# Nanobody substitutions at the interface with LAMTOR5

The target is Ragulator complex protein LAMTOR5.

Target sequence: MESTLEQHLDDTMKNPAIIGVLCTDQQGHILGCRGSLSDEHGGVVSVLARQAASLTKDPTDSPTVCLESDSGNILVRAHGTITVAVHKMSS

Starting nanobody, numbered sequentially along the chain: DVQLVESGGGSVQAGGSLRLSCAASGRTSSIKIMAWFRQAPGKEREFVVAIRLSDGATSYADSVKGRFTISVDNAKDTVYLQMNSLKPEDTAVYYCAAVAARGNYKDVKRYWGLGTQVTVSS

Every structure here is modelled, and every effect reflects a computed assessment of the interface rather than a measurement.

## The CDR3 loop

The first mutant carries V108->P in CDR3, where the valine only grazes target residues I19, S36 and S71. It outperforms the starting design in silico and becomes the best design so far. The proline rests against target I19, and binder Y105 gains a contact with target M13. Proline is nonpolar and restricts the backbone, so it may hold the loop in a shape that suits the strand bearing I19.

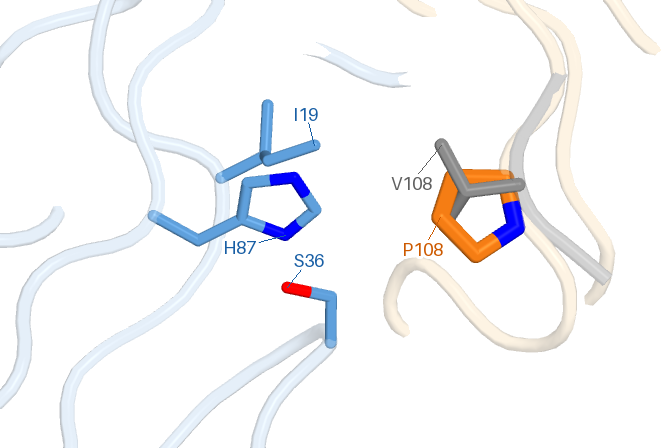
V108->P is shown with target I19, S36 and H87, with the old side chain in gray, the new one in orange and target residues in blue. The close-ups each come from a single predicted structure, whose polar contacts are dashed; the description keeps to bonds found in a majority of the models.

Further along CDR3, R110->Q replaces an arginine that lies against target M89 and hydrogen-bonds to its backbone. The substitution is predicted to be very helpful and is carried forward. Q110 still lies against M89, but now hydrogen-bonds to both the side chain and the backbone of target S90, while its own backbone bonds to that of target D70. Binder V99 reaches target I19, and P108 adds a contact with target H87 and a backbone hydrogen bond to target S71. Binder R52 gives up its bond to target K14, and Y105 leaves M13. A shorter, neutral amide that can both donate and accept hydrogen bonds probably fits beside S90 better than arginine does.

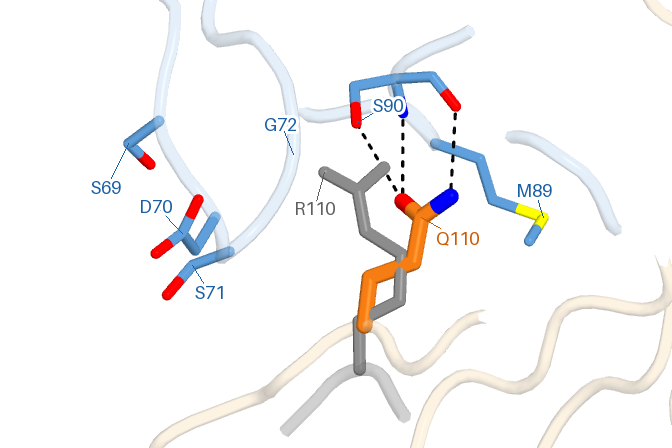
R110->Q is shown with target S69, D70, S71, G72, M89 and S90.

The next mutant combines V99->L and P108->S. V99 sits against target I19 and M89, while P108 touches target I19, S36 and H87 and has the backbone bond to S71. This pair underperforms the best design so far in silico and is dropped. L99 keeps the valine's partners, whereas S108 contacts only S71. Binder I33 gains target A17, I19 and M89, but binder F37, A50 and Y105 lose target M89, P16 and I19, respectively. The bulkier leucine or the more flexible serine may disturb the packing, and their effects cannot be separated.

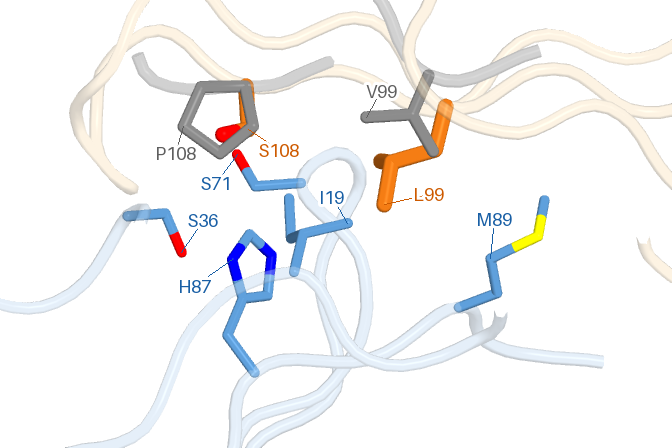
V99->L and P108->S are shown with target I19, S36, S71, H87 and M89.

Y105->R exchanges a CDR3 ring that covers target I19, G35 and S36 for a long, charged side chain. The prediction is that this is harmful, so the tyrosine stays. R105 finds no stable partner on the target, and binder P108 also loses its contact with I19. The patch around I19 probably favors a nonpolar surface over a charge that prefers to remain in water.

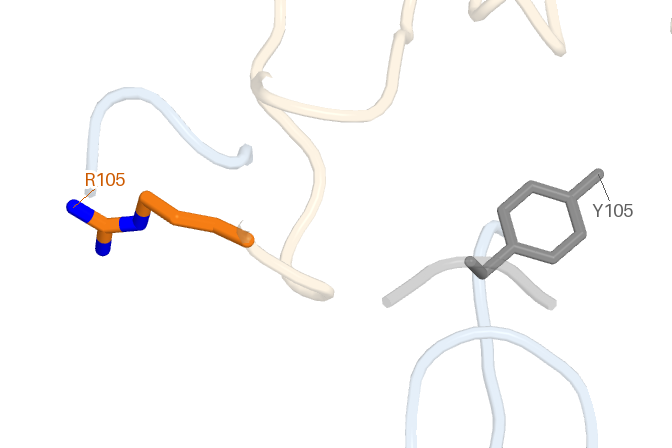
Y105->R is shown with the old binder laid onto the new pose, and no target residue is close enough to be drawn.

Y105->N and P108->F together alter both of these neighbors of target I19, the tyrosine also touching G35 and S36, and the proline S36, S71 and H87. In silico, the mutant underperforms and is set aside. N105 makes no lasting contact with the target. F108 retains I19, S36 and the backbone bond to S71, but not H87. Loss of nonpolar cover at position 105 would agree with the arginine result, although the phenylalanine may also contribute.

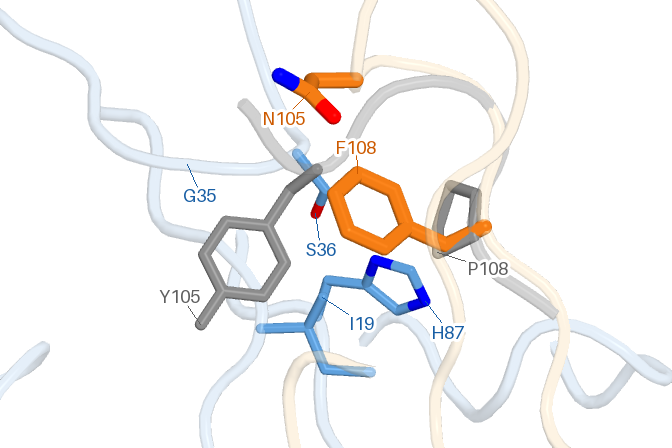
Y105->N and P108->F are shown with target I19, G35, S36 and H87.

## Contacts with target M13, P16 and M89

In CDR2, R52->H replaces an arginine that hydrogen-bonds to the backbone of target M13, in a helix. The substitution is predicted to be very harmful and is not kept. The model cannot place this mutant on the target reliably, so its contacts are unknown. Arginine can deliver a hydrogen bond to a backbone carbonyl from some distance, and the shorter histidine may be unable to reach.

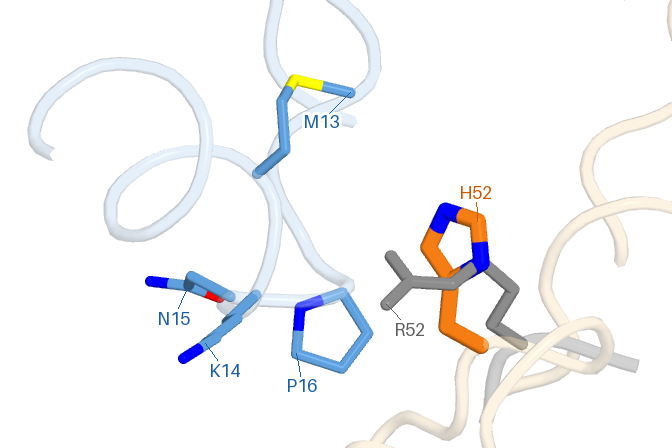
R52->H is shown with target M13, K14, N15 and P16.

Another mutant pairs T58->G in CDR2 with V99->K in CDR3. The threonine merely brushes target P16, while the valine nestles against target I19 and M89. The pair underperforms by a wide margin in silico and is discarded, with no dependable binding geometry emerging. Placing a charge between two hydrophobic side chains is a plausible cause, but glycine could also loosen CDR2.

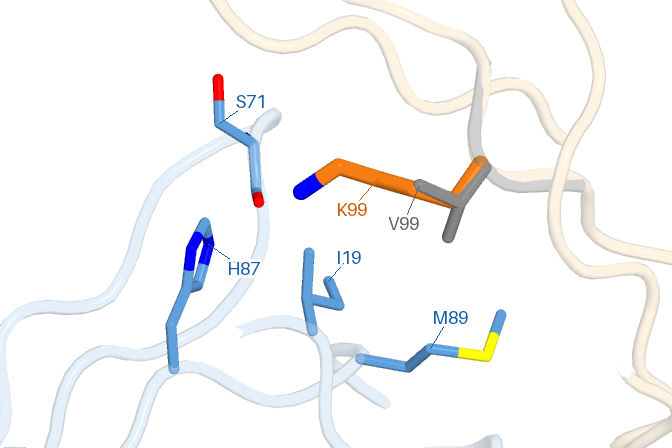
V99->K is shown with target I19, S71, H87 and M89, with the mutant laid onto the earlier design's pose.

I33->L changes a CDR1 residue that touches target P16. It comes with Q110->H, at the glutamine that contacts target M89 and hydrogen-bonds with target D70 and S90. Together they are predicted to be highly harmful, and neither is retained. The placement of the binder becomes uncertain. A rigid imidazole may not reproduce the glutamine's bonds to S90, though the altered branching at position 33 cannot be ruled out.

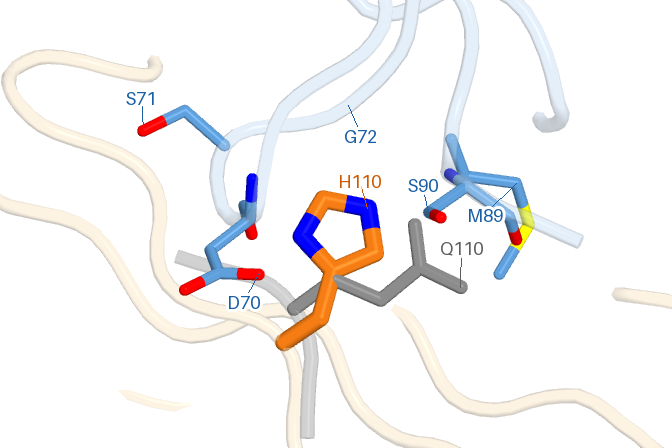
Q110->H is shown with target D70, S71, G72, M89 and S90.

## The surface around target I19 and P16

Y105->L puts an aliphatic side chain in place of the ring lying over target I19, G35 and S36. This mutant outperforms the best design so far in silico and takes its place. L105 keeps I19 and G35, and neighboring binder K106 gains a hydrogen bond to the G35 backbone. Binder R52 adds a contact with target P16 and a bond to the backbone of target N15, while Q110 loses its backbone bond with target D70. The site evidently does not need an aromatic ring. Leucine preserves the nonpolar character that arginine and asparagine lack, and its smaller size may let the loop settle closer.

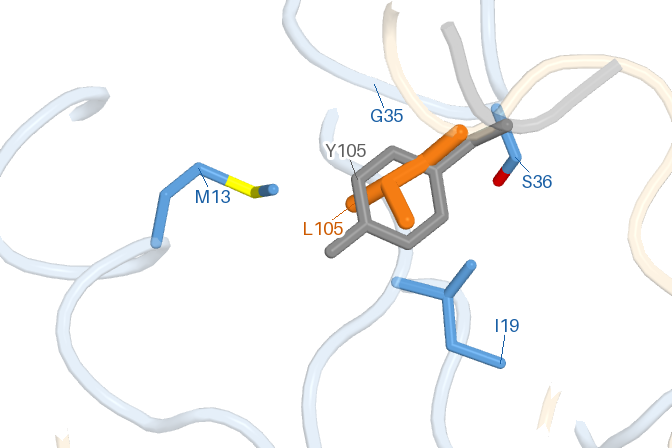
Y105->L is shown with target M13, I19, G35 and S36.

G56->D adds an acidic side chain at a CDR2 position that has no consistent contact with the target. It is predicted to be harmless but brings no gain, and the glycine stays. D56 likewise remains clear of the target, which probably explains the tolerance. Binder R52 loses its bond to target N15, suggesting that this bond matters little.

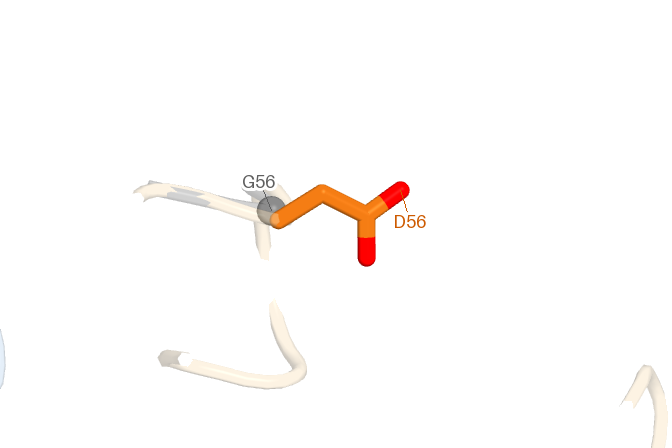
G56->D is shown, with no target residue close enough to be drawn.

R52->Y and S59->R both fall in CDR2. R52 bonds to the backbone of target M13 and N15, and both it and S59 lie against target P16. The mutant greatly underperforms in silico and is not carried forward. No trustworthy arrangement of the complex is found. Given the histidine result, removal of R52 is the likelier cause, although this pair alone cannot establish that.

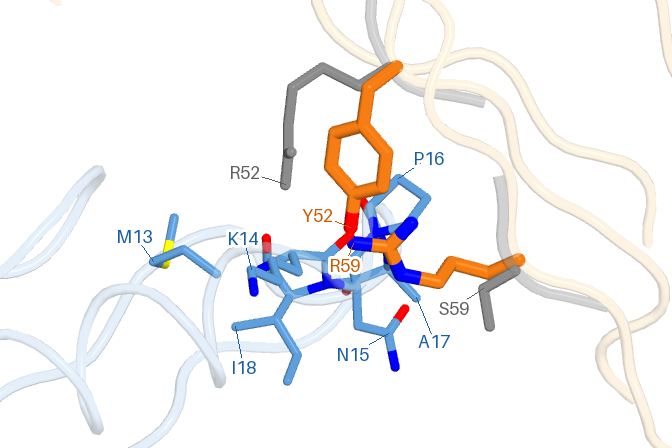
R52->Y and S59->R are shown with target M13, K14, N15, P16, A17 and I18, with the mutant laid onto the earlier design's pose.

Back in CDR3, P108->T replaces a proline that now rests on target I19 and S36. The effect is predicted to be neutral, and the proline is retained. T108 instead touches target S71 and H87 and makes a backbone hydrogen bond to S71. Binder L105 moves from target I19 and G35 to target H41 and I74 and forms a backbone bond with target S36, while R52 again loses its bond to N15. The loop seems able to trade one set of contacts for a comparable one, so the rigidity of proline is not essential.

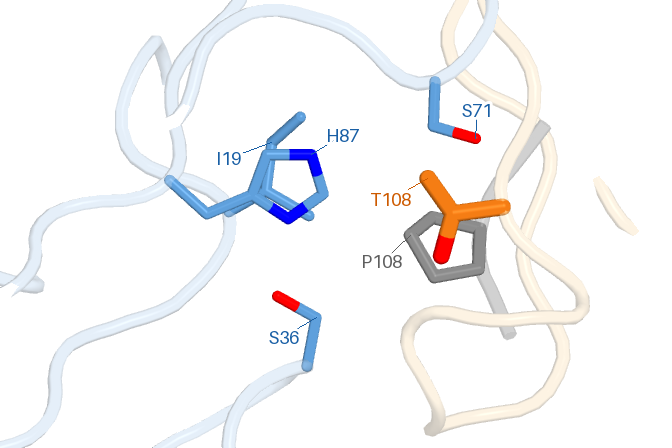
P108->T is shown with target I19, S36, S71 and H87.

## CDR2 and the CDR3 contact with target G35

I51->R and S59->R introduce two arginines into CDR2, where the isoleucine hardly reaches target P16 and the serine sits against it. The mutant outperforms in silico, and both substitutions enter the best design so far. R51 stays at the fringe of P16, whereas R59 lies along both target N15 and P16. Binder A57 gains a contact with P16, Q110 recovers its backbone bond with target D70, and R52 loses its bond to N15. The long side chain at position 59 may cover this target loop more fully, but neither substitution is tested alone. The result also shows that R59 can be accommodated, pointing further to the loss of R52 as the problem in the R52->Y mutant.

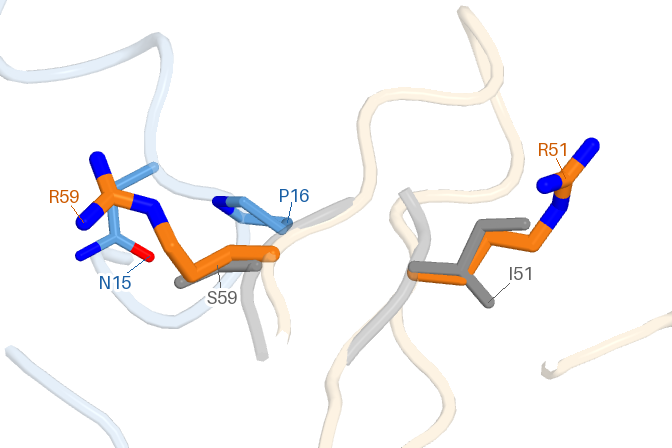
I51->R and S59->R are shown with target N15 and P16.

L105->P changes the CDR3 leucine that contacts target I19 and G35. This is predicted to be very harmful, so the leucine remains. P105 has no persistent contact with the target, and binder K106 no longer rests on G35. Nonpolar character is therefore unlikely to be enough here. Proline probably lacks the reach of leucine or tyrosine and may bend the loop away.

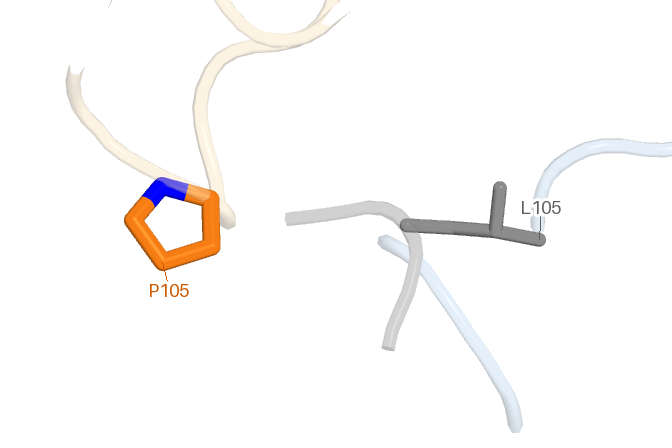
L105->P is shown with the old binder laid onto the new pose, and no target residue is close enough to be drawn.

T58->P and R59->I alter adjacent CDR2 residues, the threonine skimming target P16 and the arginine lying along target N15 and P16. The combination underperforms in silico and is left behind. I59 keeps both of the arginine's partners, P58 is out of contact, and binder R52 gains a bond to the backbone of target I18. However, binder A57 loses P16, and framework residues F37 and R45 lose target M89 and S91, respectively. These distant losses suggest a shift of the whole binder, which either substitution could cause.

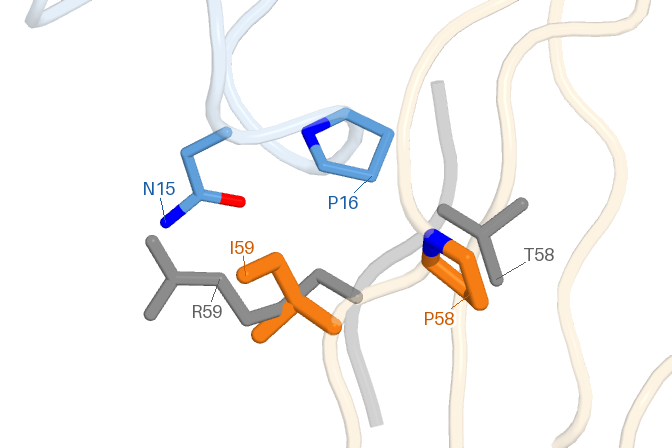
T58->P and R59->I are shown with target N15 and P16.

R52->I places a branched hydrocarbon where the arginine touches target P16 and hydrogen-bonds to the backbone of target M13. In silico, the mutant underperforms severely and is not adopted. Once more, the model settles on no reliable complex. An isoleucine side chain might pack against proline but cannot donate a hydrogen bond. With the histidine and tyrosine results, this suggests that the position needs both the length and the polar tip of arginine.

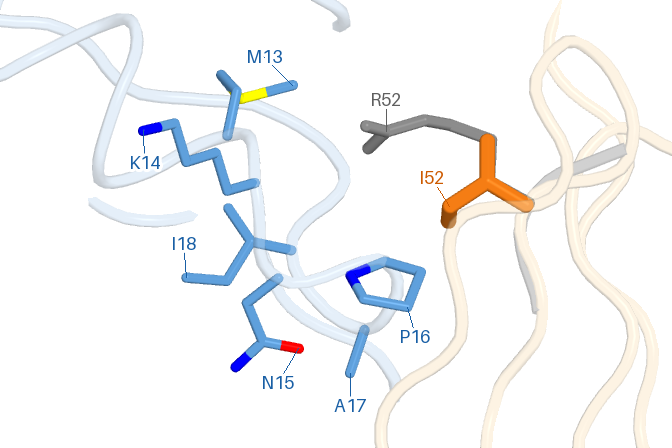
R52->I is shown with target M13, K14, N15, P16, A17 and I18, with the mutant laid onto the earlier design's pose.

A50->L and A57->M enlarge two CDR2 alanines, the first touching target P16 and A17 and the second P16. The pair is predicted to be strongly harmful and is dropped. The binder's position is too uncertain for contacts to be assigned. The target loop may lie too close to leave room for larger side chains, although the problem could arise at just one of the two positions.

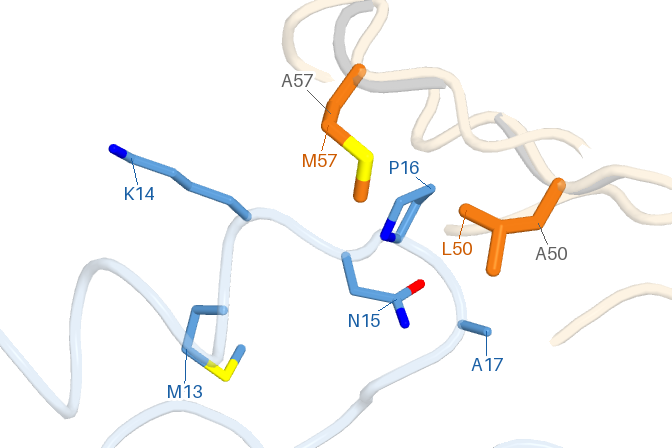
A50->L and A57->M are shown with target M13, K14, N15, P16 and A17, with the mutant laid onto the earlier design's pose.

## The whole interface

The best design overall carries I51->R, S59->R, Y105->L, V108->P and R110->Q. It far outperforms the starting nanobody in silico, and its interface is predicted with confidence.

Final sequence: DVQLVESGGGSVQAGGSLRLSCAASGRTSSIKIMAWFRQAPGKEREFVVARRLSDGATRYADSVKGRFTISVDNAKDTVYLQMNSLKPEDTAVYYCAAVAARGNLKDPKQYWGLGTQVTVSS

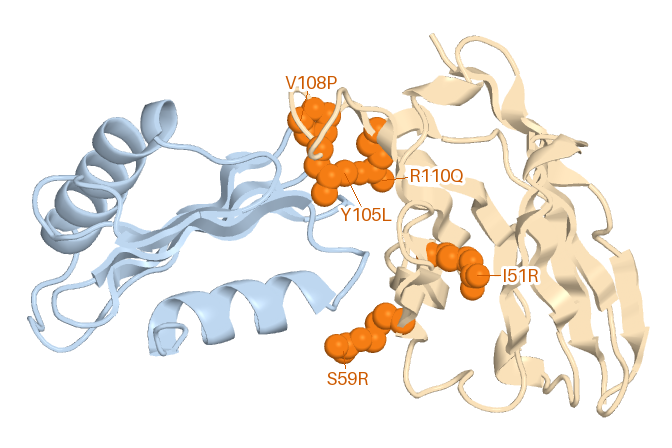
The final complex is shown with the target in pale blue, the binder in pale orange and the side chains that differ from the start as orange spheres.

Around target M13 to A17, the predictions favor an arginine at binder position 52 that can bond to the target backbone, with small residues at 50 and 57 against P16. Arginine at 59 also suits this region, though its benefit is seen only together with R51.

Around target I19 and M89, they favor nonpolar packing, with valine at binder position 99, leucine at 105 and proline at 108, where threonine does about as well. Glutamine at 110, hydrogen-bonded to target S90, gives the largest predicted gain of any single step. Binder A35, F37, R45 and W112 complete the contact with target M89 to S91 but are not varied.

The predictions argue most clearly against replacing binder R52 and against arginine or proline at 105. Evidence from paired substitutions alone also cautions against asparagine at 105, leucine or lysine at 99, histidine at 110, glycine or proline at 58, and added bulk at 50 and 57.